Design review of a nanobody against a biotin/lipoyl attachment domain

The surface covered by this nanobody is a patch of strands and loops, mostly near the target's C-terminus, where charged and polar side chains mix with a few hydrophobic ones. The target is a biotin/lipoyl attachment domain-containing protein from the Bacteroidota/Chlorobiota group. All structures and binding effects here are a prediction model's plausible guesses, not measurements.

Target sequence: MKKEKAESEESLYTGLVIDNIEYQTLITKKYSNRKAYTALNPRLLTAFIPGTMTDVFVVAGQEVKAGECLAILEAMKMLNEIKSPFDTKVKEVNVQKGDRVTKNHVLIELE

Starting nanobody sequence: DVQLQASGGGSVQAGGSLRLSCVASQNVSDFQLSGWYRQVPGSQRERVALIQGDRIKYAGSVEGRFTISRDNAKNSIYLQMNNLKPEDSAVYYCRAIDGDEYWGQGTQVTVSS

Predicted starting complex, target first:
Amino acid sequence: MKKEKAESEESLYTGLVIDNIEYQTLITKKYSNRKAYTALNPRLLTAFIPGTMTDVFVVAGQEVKAGECLAILEAMKMLNEIKSPFDTKVKEVNVQKGDRVTKNHVLIELE
Amino acid sequence: DVQLQASGGGSVQAGGSLRLSCVASQNVSDFQLSGWYRQVPGSQRERVALIQGDRIKYAGSVEGRFTISRDNAKNSIYLQMNNLKPEDSAVYYCRAIDGDEYWGQGTQVTVSS
């Protein structure tokens, strides 16, 4: 746990060692490469990990509430609820029960 | 920023065929979703077909008659439309999702009896 793990983590954080310049450089690179992700387009509900759609509860045009479960993705032996982040209307449903999806697959689009 | 250019619309008699093309400014295999939509004036734009990964889905009204495909070498998405009916008359739009959605301009399809 000591030196080998420290070197592995140091290799992972080469620009994040307490050196202020290197911390700023690595963090800046991560922020610069940080794609406009799910948070920047919350109306695209995507698969975070590969899995199988075990349930889809909504159809296009349906009104939904913040926190409402719209679909269930089974991944890594877990059932993951796909929830609406706000009160809105379903724009498109791109999957159905039984579909296998990959990472970043667009499951449901919201208005 | 993705740019899409749709073409291939036109006038045809019922039973005829048309092939729509959509040329993208980037590799079409990189899109999270590619699709074709259509709109009749005064109505909502409706989904006709989509490709997402290896999965293809069609609207029930066009299944068996329309085929969506892509050609990565030409950065293009196609919609082959066979056995066209007057109800298929609409403006057709190609669409892509790559972090956000992008639309091509419309191409008019007119099917006469």

Residues are numbered sequentially along each chain, not by an antibody scheme. In the starting design, which is the first running best, the binder's CDR1 and CDR2 lie against target Asn94 and the stretch from Asp99 to Val106. Its framework meets target Glu92, Val93 and Asn94, while CDR3 reaches target Asn41, Leu44, Lys91, Val106 and Glu109.

The first design carries Ser34Thr in the binder's CDR1, where the serine makes no lasting contact with the target. Engineered into the running best, the mutation is predicted to preserve binding. Threonine finds no partner either, and binder Ile97 loses its packing against target Val106 at little apparent cost. The extra methyl group seems to have nothing to offer the interface, and serine stays.

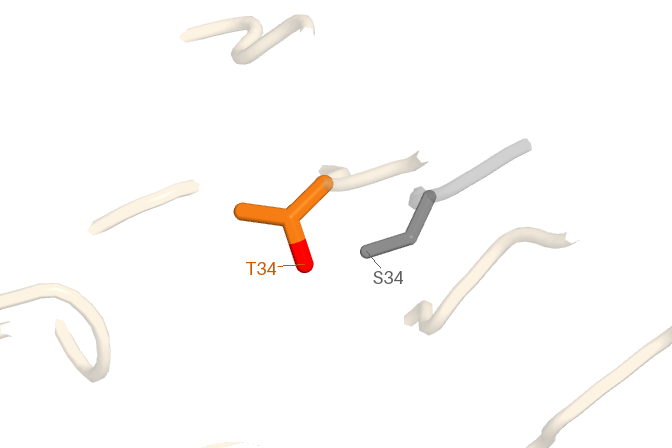
Ser34Thr, with the old side chain in gray and the new one in orange; target residues are blue in these close-ups, but none is near enough to appear here. In every panel, a dashed line is a polar contact in that particular model; the text counts only contacts that most of the models share.

Gln52Val alters the binder's CDR2. The glutamine packs against target His105 and Val106 and forms hydrogen bonds to His105 and the Val106 backbone. After Gln52Val, the predicted affinity is much lower, and the model cannot place the binder with confidence. Valine is shorter and has no amide, so it probably cannot supply the side-chain hydrogen bonds that help locate this loop.

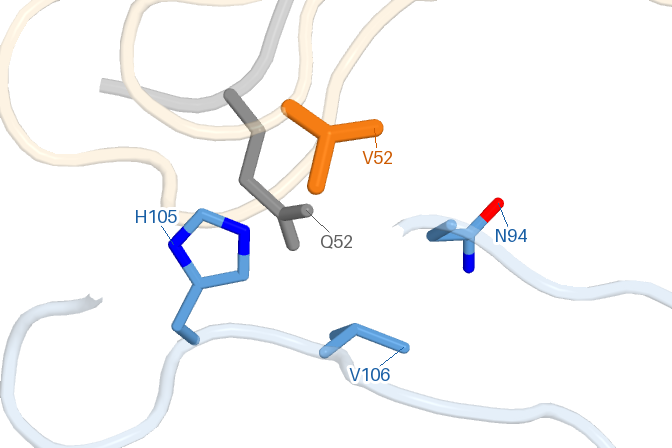
Gln52Val beside target Asn94, His105 and Val106.

Gly99Tyr puts an aromatic ring into the binder's CDR3, at a glycine that only grazes target Asn41 and Leu44. Built from the running best, this variant is predicted to be by far the weaker binder. No reliable binding mode emerges. The ring may lack room, or the loop may need a backbone shape that glycine adopts more easily than other residues.

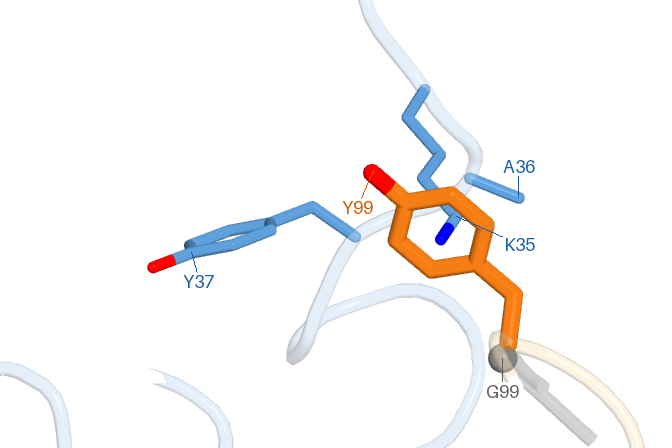
Gly99Tyr overlaid on the pose of the running best, with target Lys35, Ala36 and Tyr37.

Gly99Ser places a small polar side chain at the same binder position, on the fringe of target Asn41 and Leu44. In the prediction, the mutation loosens binding sharply, again leaving the pose uncertain. Since even serine is poorly tolerated, the bulk of a ring is unlikely to be the whole explanation. Either the backbone needs glycine or there is almost no space.

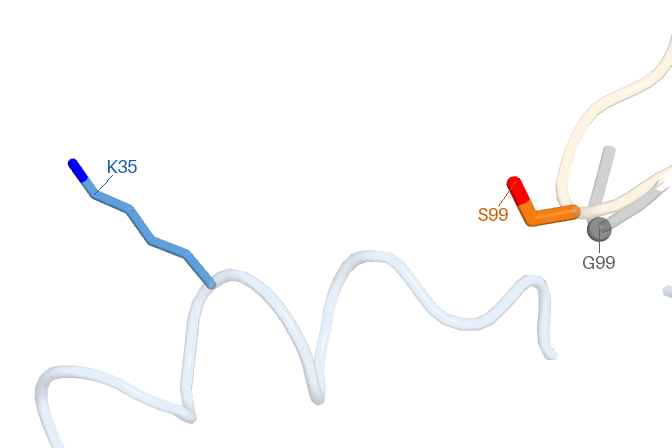
Gly99Ser near target Lys35.

Asp100Asn removes a negative charge from the binder's CDR3, where the aspartate forms a hydrogen bond with target Asn41. After this mutation, the computed affinity is about the same. The asparagine rests against target Tyr37 instead. Meanwhile, the binder's own Tyr37 gains a hydrogen bond to target Glu92, and binder Ile97 loses contact with target Val106. These changes may roughly cancel, and neither the charge nor the bond to Asn41 looks essential. The running best keeps aspartate.

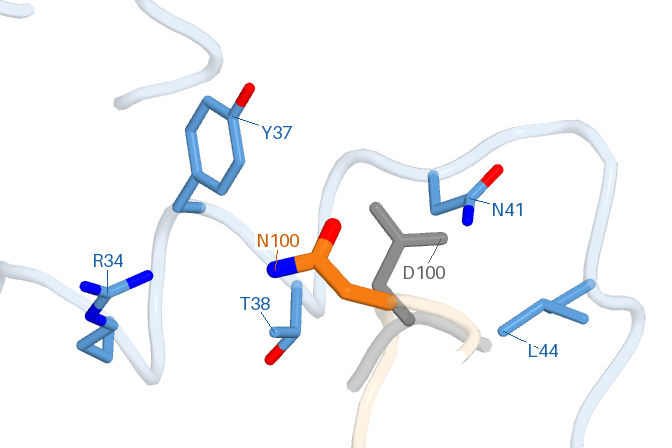
Asp100Asn with target Arg34, Tyr37, Thr38, Asn41 and Leu44.

Gly99Leu offers an aliphatic side chain in place of the binder glycine that brushes target Asn41 and Leu44. The variant is expected to bind far more weakly than the running best, and it has no dependable pose. Aromatic, small polar and aliphatic replacements all fare alike, which suggests that the absence of a side chain is what matters here.

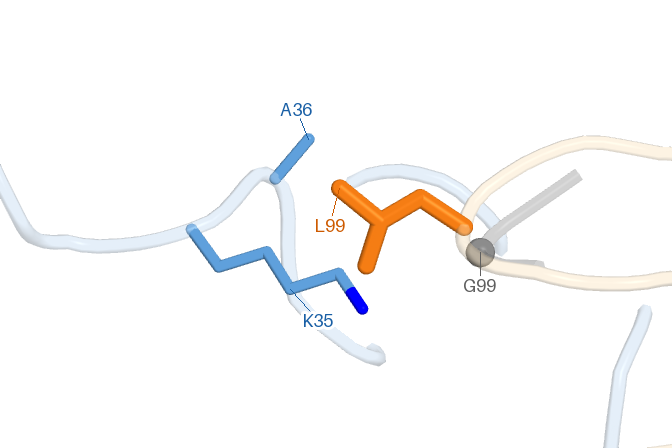
Gly99Leu overlaid on the pose of the running best, with target Lys35 and Ala36.

Leu33Tyr changes a binder CDR1 leucine that lies against target Asn94. Introduced into the running best, the mutation is predicted to loosen binding greatly. The complex is too uncertain to assign new contacts. A broad, rigid ring may fit poorly in the space bordered by target Asn94, Val106 and Glu109.

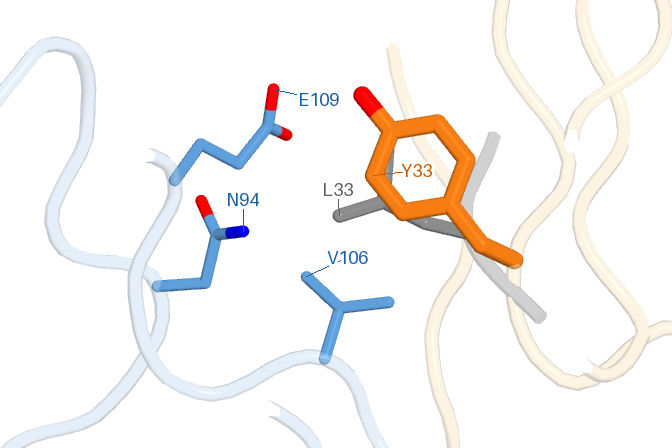
Leu33Tyr among target Asn94, Val106 and Glu109.

Glu101Asp shortens an acidic side chain in the binder's CDR3. The glutamate forms a salt bridge with target Lys91, while also sitting near the like charge of target Glu109. After Glu101Asp, the modelled affinity is lower, with no well-defined placement of the binder. The charge is unchanged, so reach is the likely issue: aspartate, one methylene shorter, may struggle to meet Lys91 while keeping clear of Glu109.

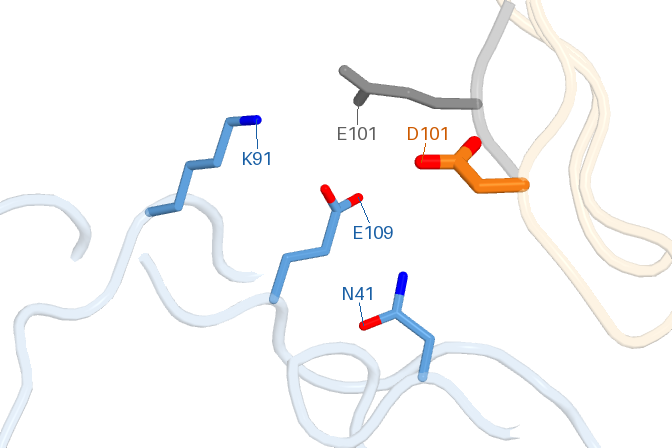
Glu101Asp with target Asn41, Lys91 and Glu109.

Leu33His puts a smaller, polar ring where the binder's leucine contacts target Asn94. Compared with the running best, the variant is predicted to be much the weaker binder, and its position on the target is unresolved. Histidine, like tyrosine, is rigid close to the backbone and is usually mostly uncharged at neutral pH. Being able to form hydrogen bonds does not seem to be enough at this site.

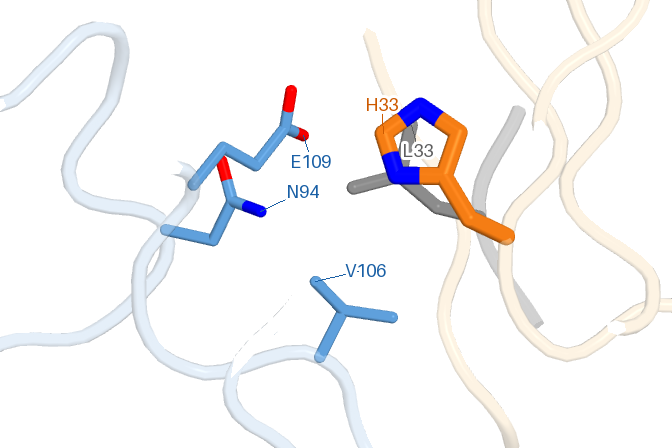
Leu33His among target Asn94, Val106 and Glu109.

Gln52Ala trims the binder glutamine that bonds to and lies against target His105 and Val106 down to a methyl group. The mutation is computed to weaken binding severely, and no trustworthy pose remains. Alanine is unlikely to crowd anything, so together with the valine result this points to the loss of glutamine's reach and amide.

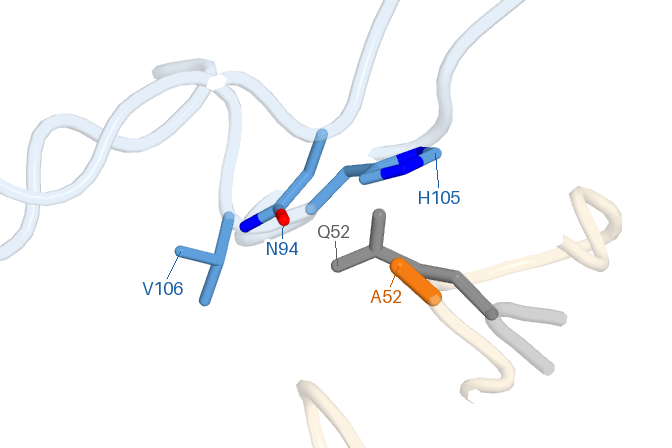
Gln52Ala beside target Asn94, His105 and Val106.

Leu33Lys replaces the binder leucine resting on target Asn94 with a long, positively charged side chain. After Leu33Lys, the predicted affinity is higher, and this design becomes the running best. The lysine forms salt bridges with target Glu92 and Glu109 and a hydrogen bond with Asn94. Binder Tyr37 also gains a hydrogen bond to target Glu92, and binder Asp100 now packs against target Asn41. A slender, flexible chain can apparently deliver a charge to the two glutamates, which neither leucine nor the rings can match.

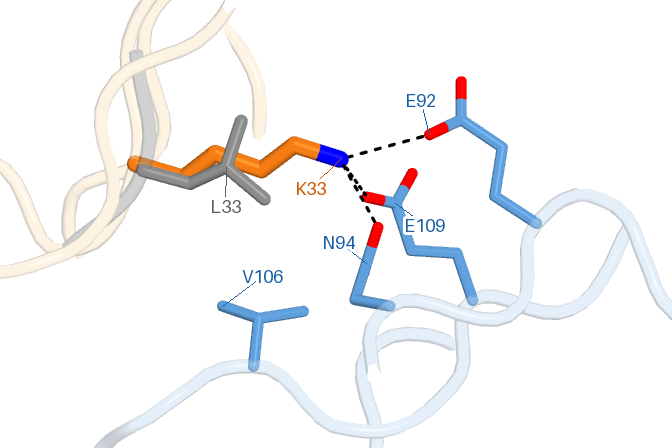
Leu33Lys with target Glu92, Asn94, Val106 and Glu109.

Gln52Tyr, made with Lys33 in place, exchanges the binder glutamine bonded to target His105 and Val106 for an aromatic residue. Against the new running best, the variant is predicted to be the weaker binder. Tyrosine lies against target Asn94 and His105 but makes neither of the glutamine's hydrogen bonds. Binder Arg47 also loses its salt bridge to target Glu92, and binder Arg55 its hydrogen bond to the backbone of target Arg100. Ring packing seems a poor substitute for the amide, and it may shift the neighboring contacts.

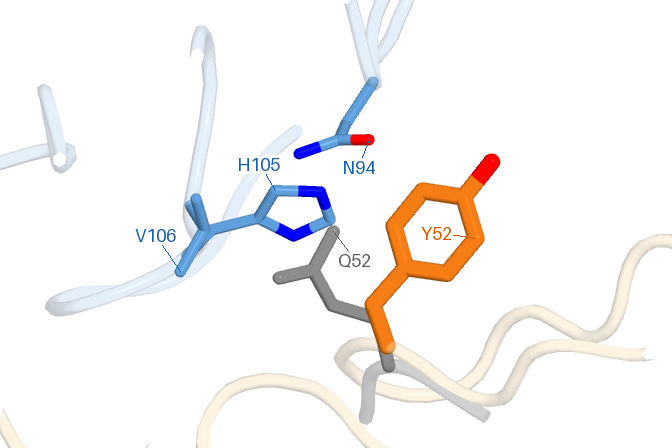
Gln52Tyr beside target Asn94, His105 and Val106.

Arg95Ile removes a positive charge from the binder's CDR3. The arginine pairs with target Glu109 but lies close to the like charge of target Lys91. Engineered into the running best, the mutation is expected to loosen binding drastically, and the model settles on no clear pose. Any relief from repulsion by Lys91 is probably outweighed by losing the salt bridge and placing a short hydrophobic group among charged residues.

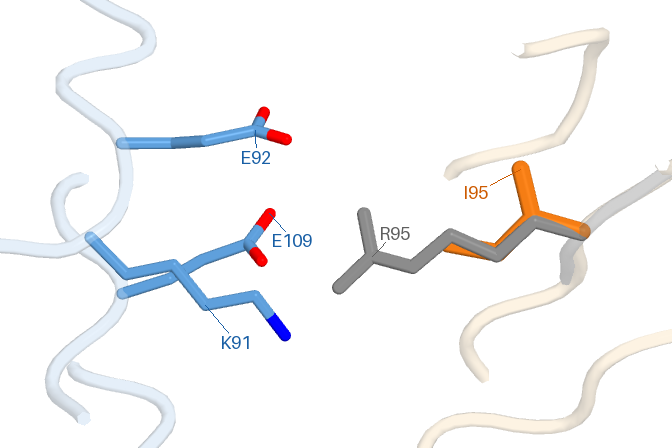
Arg95Ile overlaid on the pose of the running best, with target Lys91, Glu92 and Glu109.

Lys57Ser shortens a binder CDR2 lysine. It pairs with target Asp99 in the starting design, but in the running best it only skims target Asn94. After Lys57Ser, the computed affinity is lower. Serine has no persistent contact, and binder Arg47 loses its salt bridge to target Glu92. The lysine's slight direct contact does not explain the drop well, though its charge may help at a distance near this acidic part of the target.

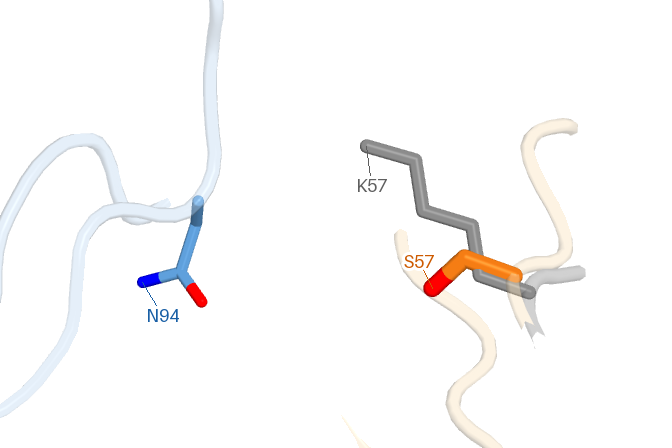
Lys57Ser near target Asn94.

Arg55Leu swaps a charged residue in the binder's CDR2 for a hydrophobic one. In the running best, the arginine lies against target Asp99, forms a salt bridge with it, and donates a hydrogen bond to the backbone of target Arg100. The variant is predicted to be by far the stronger binder and becomes the running best, carrying Lys33 forward. Leucine packs against target Asp99 and His105. Binder Lys33 and Leu50 gain packing against target Asn94, and binder Arg47 gains a hydrogen bond to the target Val93 backbone, while binder Ile97 loses target Val106 and binder Asp100 loses target Asn41. The compact leucine may let CDR2 seat more closely. It may also leave target Asp99 free for binder Lys57, which forms a salt bridge with it in this design.

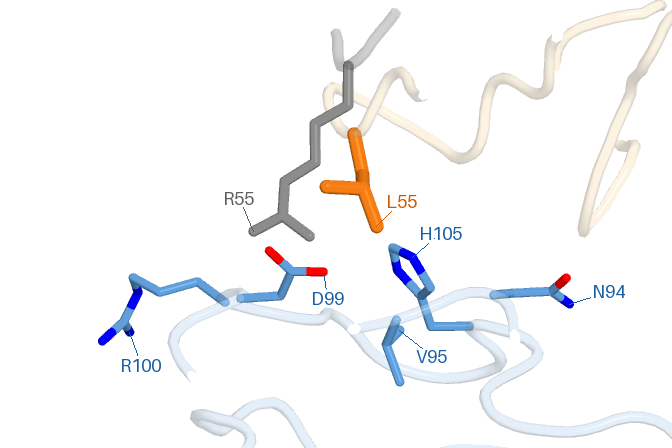
Arg55Leu with target Asn94, Val95, Asp99, Arg100 and His105.

Gln52Val is now made alongside Lys33 and Leu55. Here the binder glutamine packs against target His105 and Val106 and bonds to the Val106 backbone. The mutation is predicted to loosen binding relative to the running best. Position 52 still touches target His105 and bonds to it through its own backbone, but the contacts with Val106 disappear, as does a hydrogen bond from binder Lys57 to target Gln96. The penalty is milder than in the starting design, perhaps because the improved interface holds the binder in place, yet valine still appears unable to replace the amide's reach.

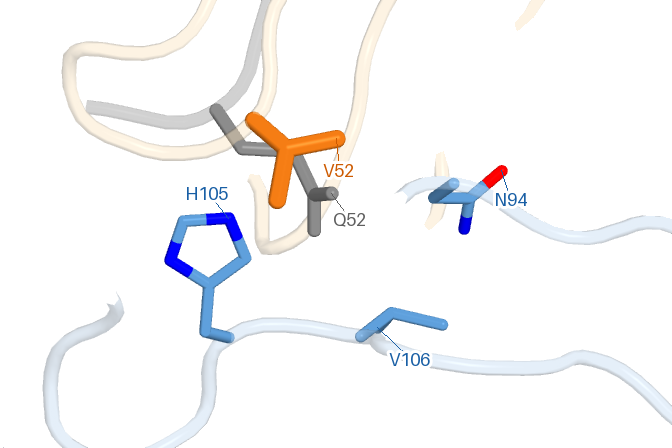
Gln52Val in the design carrying Lys33 and Leu55, beside target Asn94, His105 and Val106.

The best design overall carries Leu33Lys and Arg55Leu. It is predicted to bind far better than the starting nanobody, and its interface is modelled with confidence.

Final nanobody sequence: DVQLQASGGGSVQAGGSLRLSCVASQNVSDFQKSGWYRQVPGSQRERVALIQGDLIKYAGSVEGRFTISRDNAKNSIYLQMNNLKPEDSAVYYCRAIDGDEYWGQGTQVTVSS

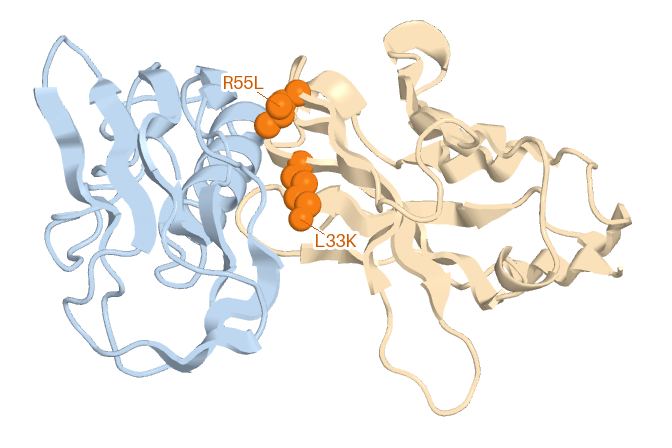
The whole final complex, with the target in pale blue, the binder in pale orange and the side chains that differ from the start as orange spheres.

The predictions favor a binder that meets target Glu92 and Glu109 with long, positively charged side chains. Binder Lys33 and Arg95 each bridge both glutamates, and Glu101 supplies an acid long enough to pair with neighboring target Lys91. The binder's Tyr37 and Arg47 also engage Glu92, while Arg47 and Leu50 meet target Asn94, Gln32 meets Asn104 and Val106, and Ile97 covers Leu44, although these five binder positions are untested by mutation.

In CDR2, the predictions favor glutamine at 52 to reach the target's Val106 backbone, a compact hydrophobic leucine at 55 against target Asp99 and His105, and lysine at 57 for target Gln96 and Asp99. In CDR3 they favor glycine at 99, whose backbone bonds to target Asn41 in the final design. Binder positions 34 and 100 tolerate the conservative swaps tried, without gain. The changes to avoid, on this computed evidence, are rings at 33, alanine, valine or tyrosine at 52, a side chain at 99, a shorter acid at 101, and short uncharged replacements at 57 or 95.